# Substitutions in a nanobody directed against an acyl carrier protein

The surface covered by the nanobody was a largely helical face of an acyl carrier protein from Actinomycetes, where a strip of aliphatic side chains lay beside acidic and polar residues. All structures and outcomes described here were computed, so every change in binding is a prediction and not a measurement.

Target sequence: MNTPWDSRFEALVMRHVELGRDGGLRPDDDLLSHGLDSIAIVELVVSLEETYGIEIPDERLSQQSFTTPGVLWSVVSGLLRPETSREGVA

Starting nanobody: EVQLVESGGGLVQPGRSLTLSCAASGFTFVLHAMGWYRQAPGKQRELVAAILADMLNYADSVKGRFTISRDNAKNSIYLQMNSLRPEDTALYYCARLKYDPGIGGLVWGQGTQVTVSS

This is the structural model for those sequences.
Amino acid sequence: MNTPWDSRFEALVMRHVELGRDGGLRPDDDLLSHGLDSIAIVELVVSLEETYGIEIPDERLSQQSFTTPGVLWSVVSGLLRPETSREGVA
Amino acid sequence: EVQLVESGGGLVQPGRSLTLSCAASGFTFVLHAMGWYRQAPGKQRELVAAILADMLNYADSVKGRFTISRDNAKNSIYLQMNSLRPEDTALYYCARLKYDPGIGGLVWGQGTQVTVSS
Repeated sequence: MNTPWDSRFEALVMRHVELGRDGGLRPDDDLLSHGLDSIAIVELVVSLEETYGIEIPDERLSQQSFTTPGVLWSVVSGLLRPETSREGVA
Repeated sequence: EVQLVESGGGLVQPGRSLTLSCAASGFTFVLHAMGWYRQAPGKQRELVAAILADMLNYADSVKGRFTISRDNAKNSIYLQMNSLRPEDTALYYCARLKYDPGIGGLVWGQGTQVTVSS
């Protein structure tokens, strides 16, 4: 539990990469070399928007945003309202 | 309401070219991620090309043969398909690549059929 993200983020990213080791997603994993290709990036973006209720503006979407989970999470988390992103829990 | 209308499909011989068009309405078209999916008979729908910000994305099966483009003045995207092969035969869908909670998924067009055969 030394990651800045919750299990939903990890599950979504892990669906698109093959890390080839035990253990969870680390902030410095190289996503692009482990299966996160151009098509997978599009699918992951749509899934993140659905899961977190966010709209990721195109200016935040660069190839560098998808290099590691740490960088990607910083993009996603920068669009969340702190701890209240699920305010309509019901 | 968001609407996407595909056109340009048809029956063509292998090795020929075809251009698909998708006219969008009902949303601010500017820079929204857009893409082309296809679904061959008996297969799952697959994303073949997308524009995401300034990145153009292609499935390996079409890389080098297909080109996606957009014309913001016409609220349209296009798919230029060169060197067509029989395995490109499919129903091609235009999509806005943004989750729409109102429909529980992506917004799709009706599709345009591309058939590649002798």

Residues are numbered sequentially along each chain, not by an antibody convention. Each mutant was made from the best nanobody so far, termed the incumbent, and compared with it.

## M55T

In CDR2, M55 rested against target S62 and Q63. M55T was predicted to be neutral for binding and was not retained. Threonine made no steady target contact, which suggested that the methionine's contacts were dispensable in this pose.

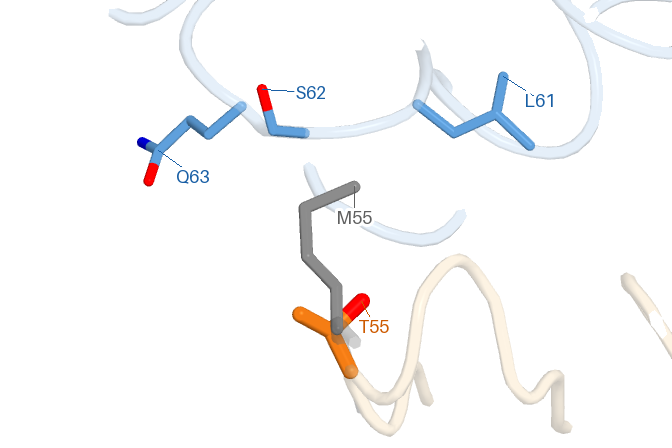
M55T beside target L61, S62 and Q63, with the old side chain in gray, the new one in orange and target residues in blue. These views use one predicted model apiece and draw its polar contacts as dashes; the text follows the consensus of the predictions, so the two can differ.

## H32Y

H32, in CDR1, only grazed target D58. When modelled, H32Y appeared to leave binding about the same, and the incumbent stood. Tyrosine also just brushed that aspartate. Elsewhere, a new backbone hydrogen bond from binder Y99 to target E49 may have offset the loss of binder K98's salt bridge.

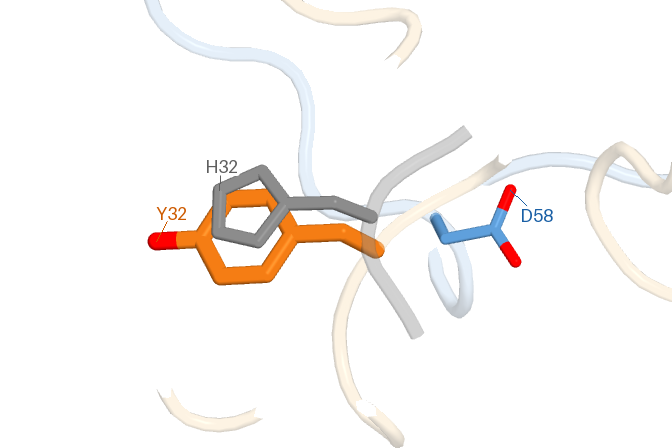
H32Y beside target D58.

## M55L

Leucine replaced the CDR2 methionine that lay against target S62 and Q63. With M55L, the complex was expected to be less stable, and the mutant was discarded. No reliable pose emerged. Since threonine had been tolerated, leucine's shape was a likelier cause than the absence of methionine.

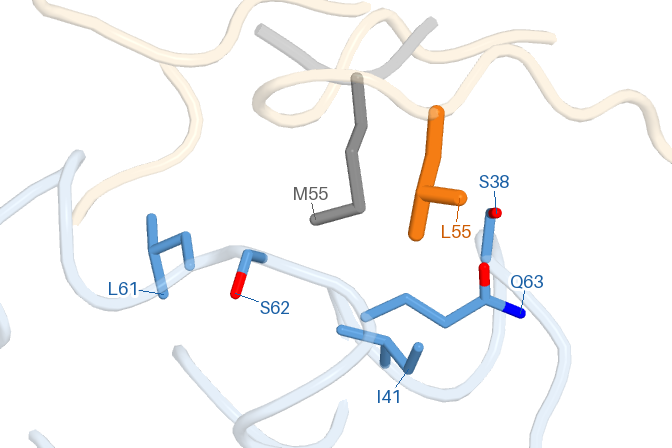
M55L near target S38, I41, L61, S62 and Q63.

## Y58R, Y99V and L106I

Y58 of CDR2 skimmed target S38 and I39, while Y99 and L106 of CDR3 met target E50 and V46, respectively. When the three substitutions were introduced, predicted binding was greatly weakened. Without a dependable pose, the loss could not be traced to particular contacts.

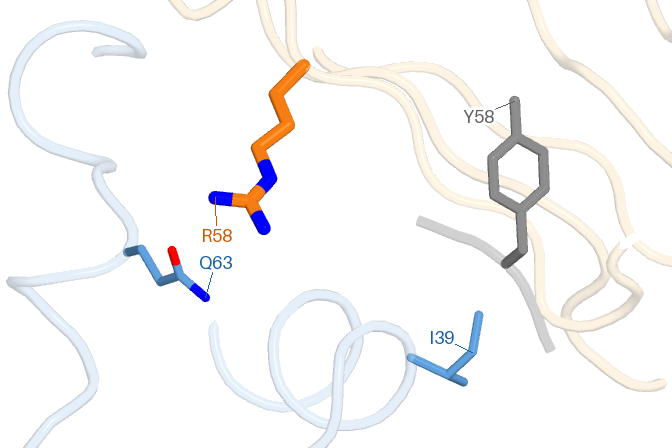
Y58R near target I39 and Q63, with the mutant superimposed on the incumbent's pose.

## A53L, K98Y and Y99H

A53 of CDR2 touched target D58; in CDR3, K98 formed a salt bridge with target E49 and Y99 leaned on target E50. Relative to the incumbent, the combination was predicted to be highly detrimental. The mutant could not be placed with confidence. Removing a positive charge near acidic residues might have contributed, but no substitution was isolated.

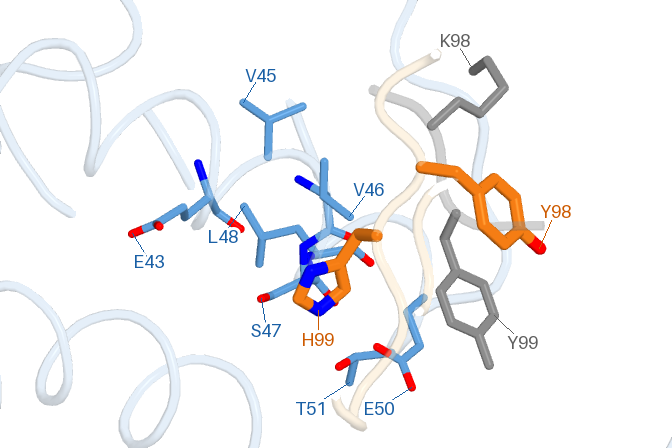
K98Y and Y99H near target V45, V46 and E50, overlaid on the incumbent's pose.

## V30A, H32R and K98R

In CDR1, V30 had no steady partner and H32 scarcely reached target D58, while K98 of CDR3 paired with target E49. The computed outcome of these substitutions was an improvement, and the mutant became the incumbent.

R32 lay against target D58 and formed a salt bridge with it. R98 bridged target E49, E55 and D58 and hydrogen-bonded to the backbone of target I56. Arginine's long reach and broad guanidinium group plausibly suited this cluster of carboxylates. A30 still lacked a steady contact, although the three contributions could not be separated.

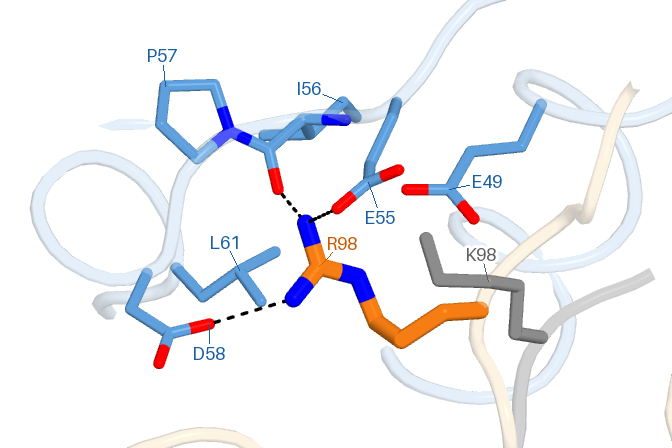
K98R among target E49, E55, I56 and D58.

## N57L and R98N

N57 of CDR2 contacted target S38 and V42, and R98 held the salt bridges just described. Together, N57L and R98N were predicted to be favorable for binding, and both were carried forward.

The pose shifted. L57 settled against target S38 and I41, and N98 hydrogen-bonded to target E49. In CDR2, L52 reached target F66, D54 met target S62, and the A53 backbone bonded to target D58, which binder R32 had released. Closer seating of CDR2, with more nonpolar contact, apparently outweighed the lost ion pairs, which often contribute little when exposed to water.

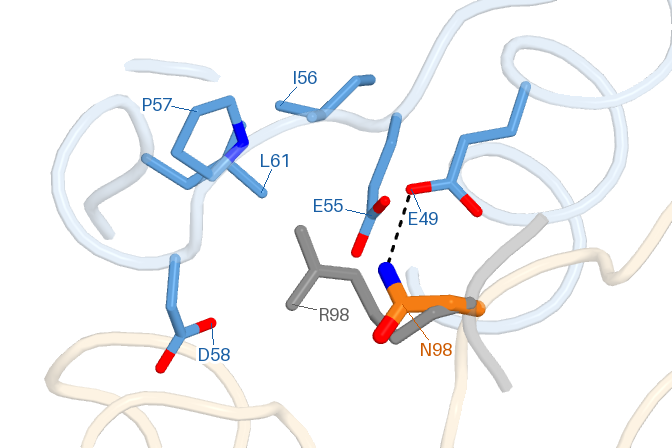
R98N among target E49, E55, I56 and D58.

## L97G, N98T and L106I

Within CDR3, L97 covered target V42, N98 bonded to target E49 and L106 covered target V46. The modelled triple substitution appeared to impair binding severely. I106 preserved its contact, but G97 and T98 only skimmed the target. Lost hydrophobic packing and a lost hydrogen bond were plausible causes, perhaps compounded by glycine's flexibility.

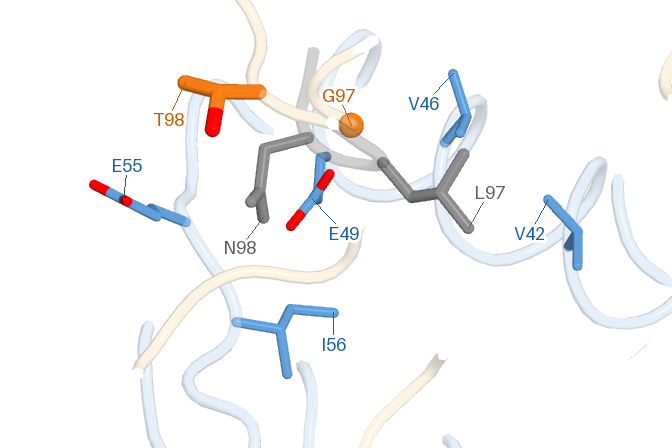
N98T and L97G near target V42, V46 and E49.

## L52I and L57Y

In CDR2, L52 sat among target V42, V45, L61 and F66, and L57 adjoined target S38 and I41. With both substitutions, the complex was expected to be far less stable. Y57 kept the same partners, whereas I52 retained only target V42. Branching closer to the backbone may have kept isoleucine from filling the hydrophobic patch, although the tyrosine could also have contributed.

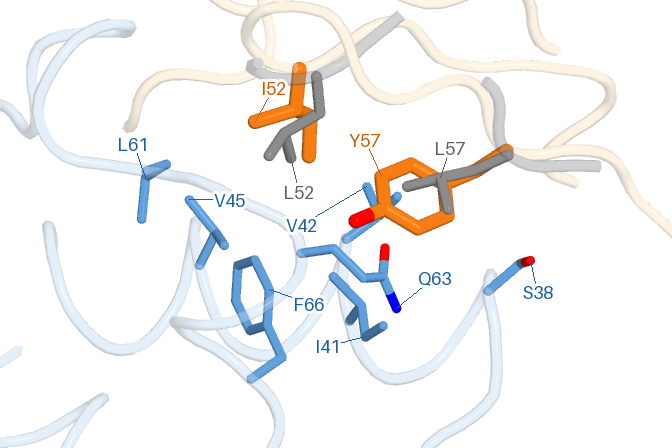
L52I and L57Y near target S38, I41, V42, V45, L61 and F66.

## L31F, L97R and L106I

L31 of CDR1 lightly touched target D58, while L97 and L106 of CDR3 lay on target V42 and V46. When these substitutions entered the incumbent, predicted binding fell sharply. No trustworthy pose was obtained, so the cost of placing a charge against valine remained only a possible explanation.

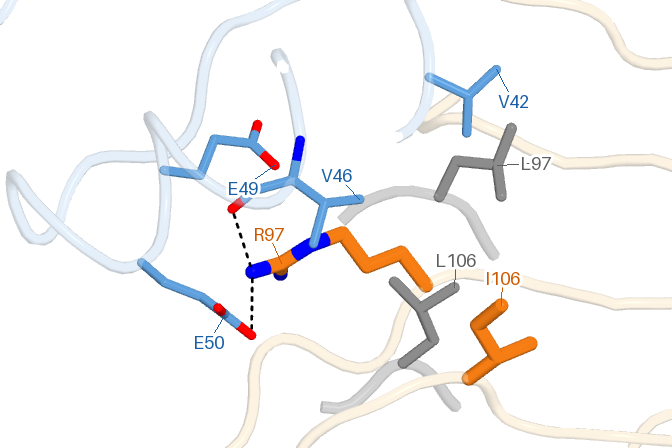
L97R and L106I near target V42, V46, E49 and E50.

## R32Y

R32 of CDR1 now formed a salt bridge with target E55. R32Y was predicted to be beneficial for binding, and this mutant became the incumbent.

Tyrosine both lay against target E55 and hydrogen-bonded to it, and binder L31 gained a backbone-to-backbone hydrogen bond with target D58. Better seating of CDR1 seemingly outweighed losses elsewhere, including the bond from binder N98 to target E49. Tyrosine here had been neutral in the starting design, so its value probably depended on the intervening substitutions and shifted pose.

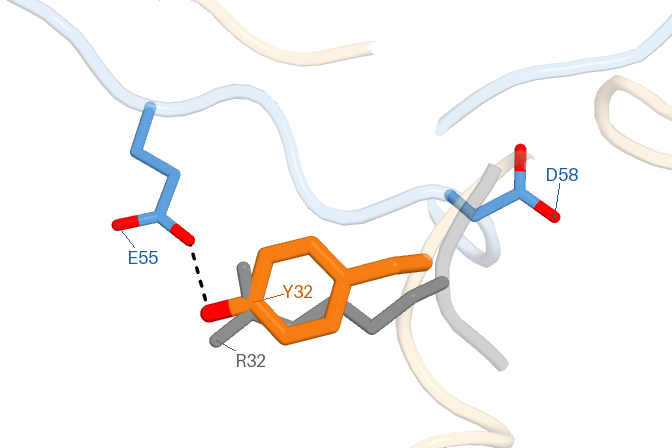
R32Y beside target E55 and D58.

## Y32M, A50V and Y58L

Y32 bonded to target E55, while A50 and Y58 of CDR2 grazed target V42 and S38, respectively. The computed outcome for target engagement was a large loss. M32 kept contact without the hydrogen bond, and L58 had no steady partner. V50 pressed on target V42 as binder L52 and L97 lost it, suggesting that crowding added to the cost of the missing bond.

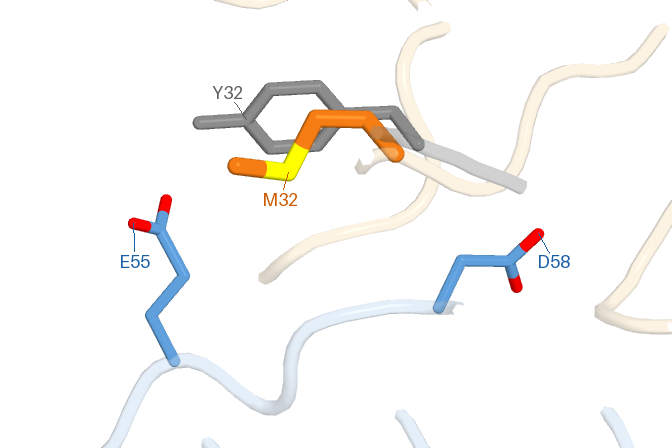
Y32M beside target E55 and D58.

## A50G

A50 of CDR2 made only marginal contact with target V42. A50G was predicted to be neutral for binding and was not kept. Glycine had no steady partner, and binder L52 lost its contact with target V42. The alanine methyl group apparently contributed little.

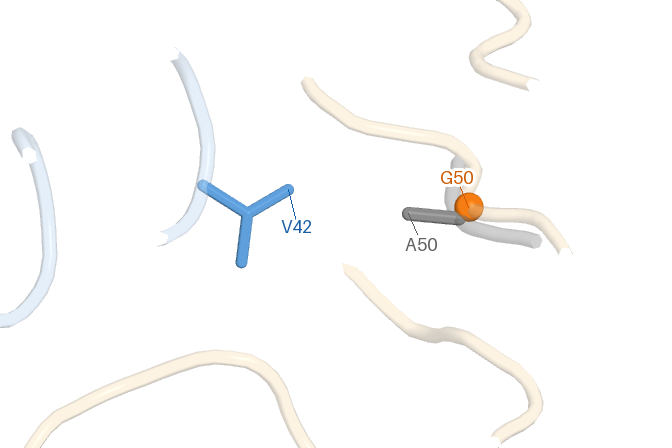
A50G beside target V42.

## A33Y

A33 of CDR1 scarcely reached target D58. In the model, A33Y appeared to impair binding. Yet tyrosine contacted target V45, P57, D58 and L61 and hydrogen-bonded to the backbone of target I56 and P57. These added contacts did not explain the decline; strain from accommodating the ring was one possibility.

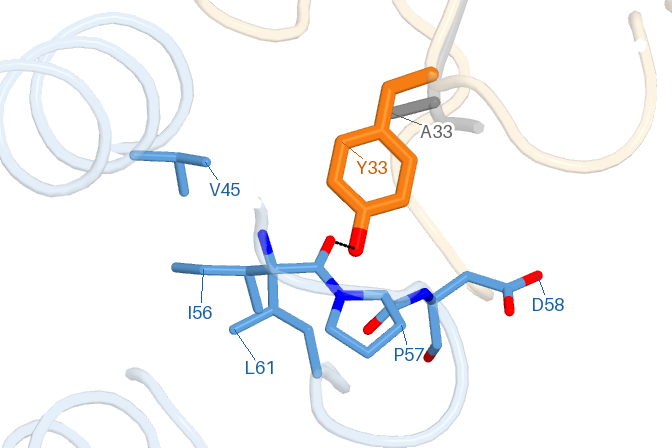
A33Y among target V45, I56, P57, D58 and L61.

## A33F, L52M and D54E

Binder A33 brushed target D58, and binder L52 lay on target V42, L61 and F66. D54 of CDR2 touched target S62 and bonded to the target Q63 backbone. With all three replaced, the complex was expected to be less stable. F33 reached target V45, I56 and L61, but M52 met only target V42 and V45, and E54 lost the hydrogen bond. The ring's contacts probably failed to compensate for a looser CDR2.

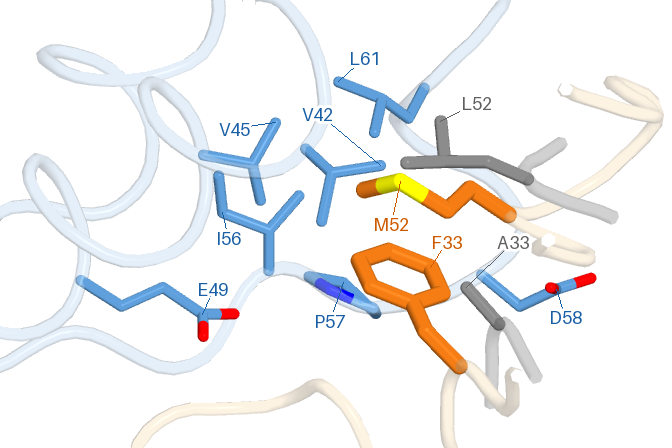
L52M and A33F near target V42, V45, I56 and L61.

## D54M and L57G

In CDR2, D54 engaged target S62 and Q63, and L57 covered target S38 and I41. When both substitutions were introduced, predicted binding was much weaker. M54 had no steady contact and G57 only glancing ones. The pose shifted, and binder L31 and Y32 lost their hydrogen bonds, suggesting that one or both replaced residues helped orient the whole nanobody.

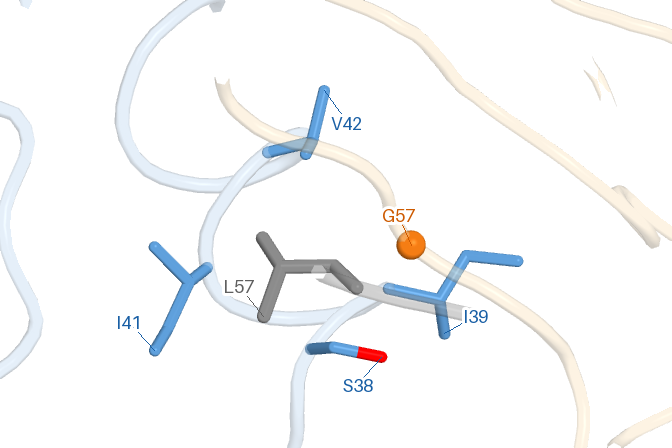
L57G near target S38, I39, I41 and V42.

## Y32S and A33V

In CDR1, Y32 bonded to target E55 and A33 skimmed target D58. Relative to the incumbent, the pair of substitutions was predicted to be detrimental. V33 made fuller contact with target D58, but S32 no longer engaged target E55. Serine was presumably too short, although added bulk at position 33 may also have mattered.

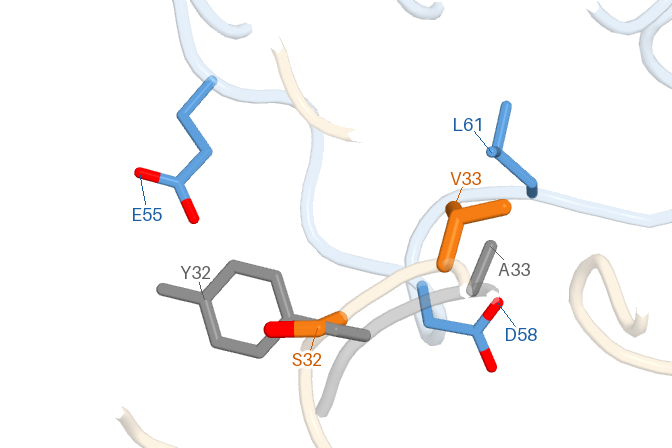
Y32S and A33V near target E55, D58 and L61.

## A53V and Y99L

A53 of CDR2 touched target L61, and Y99 of CDR3 lay across target V46 and E50; their backbones bonded to target D58 and E49, respectively. The computed outcome of the two substitutions was a large loss. Both backbone bonds survived, and L99 kept the tyrosine's partners. However, V53 met target D58, E59 and S62 instead of L61, and binder L52 lost target V42 and F66. Valine may have lifted CDR2 from the hydrophobic patch, though it was not tested alone.

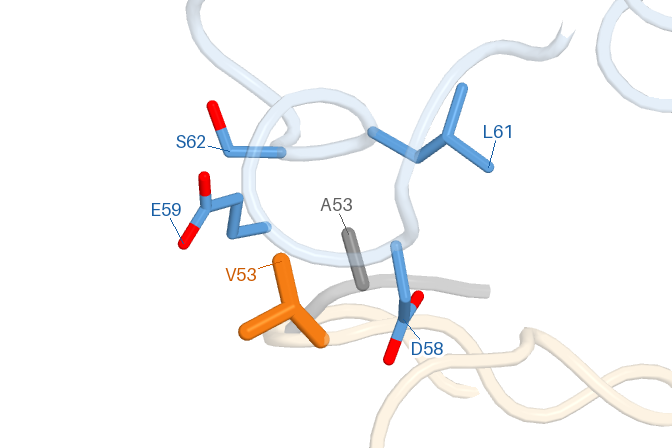
A53V near target D58, E59, L61 and S62.

## L52R

L52 of CDR2 occupied the patch formed by target V42, L61 and F66. L52R was predicted to be strongly unfavorable for binding. No reliable pose was found, but burying a charge among these nonpolar side chains was a likely cause.

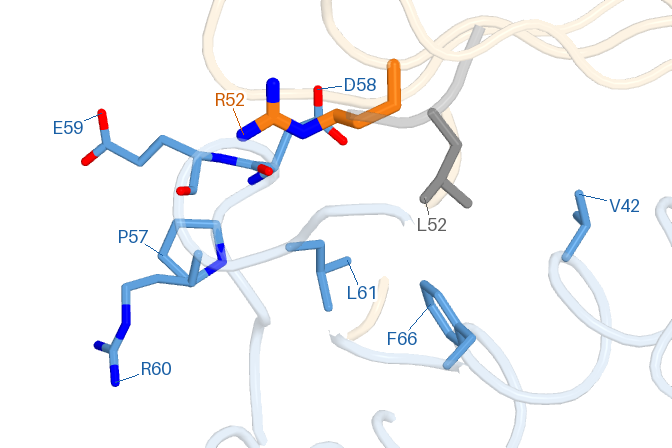
L52R near target V42, D58, L61 and F66, superimposed on the incumbent's pose.

## V30A, H32Y, N57L and K98N together

The best design overall was the incumbent established by R32Y. It carried these four net substitutions, had a confidently modelled interface and was predicted to bind far better than the starting nanobody.

Final sequence: EVQLVESGGGLVQPGRSLTLSCAASGFTFALYAMGWYRQAPGKQRELVAAILADMLLYADSVKGRFTISRDNAKNSIYLQMNSLRPEDTALYYCARLNYDPGIGGLVWGQGTQVTVSS

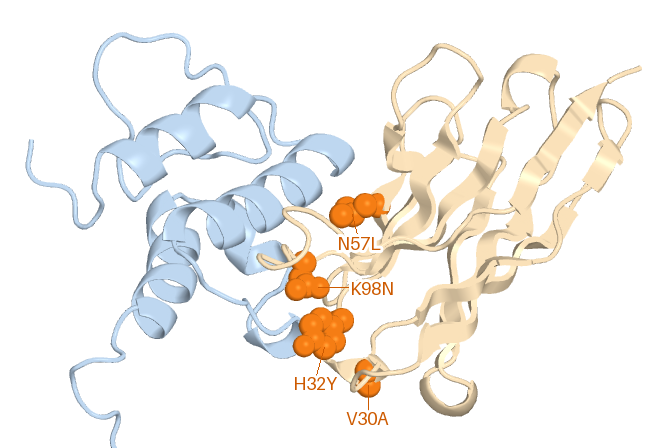
The final complex, with the target in pale blue, the binder in pale orange and side chains that differ from the start as orange spheres.

The predictions favored nonpolar side chains over the target's hydrophobic strip: binder L52 on target V42, L61 and F66, binder L57 and M55 on target I41, binder L47 and L97 on target V42, and binder Y99 and L106 on target V46. The case for leucine was clearest at position 52, since positions 57, 97, 99 and 106 were changed only in combinations and position 47 not at all.

Along the acidic and polar rim, the predictions ultimately favored hydrogen bonds over an accumulation of salt bridges. Binder Y32 engaged target E55, binder D54 reached the target Q63 backbone, and the binder backbone at positions 31, 53 and 99 bonded to target D58 or E49. Position 98 did not need a positive charge once L57 was present.

The models argued against arginine at binder position 52 and a bulky ring at 33 and, less directly, against enlarging A50 or A53 or reducing L57 or L97 to glycine. Additional contacts did not by themselves improve predicted binding, particularly when they came at the expense of the packing around binder L52.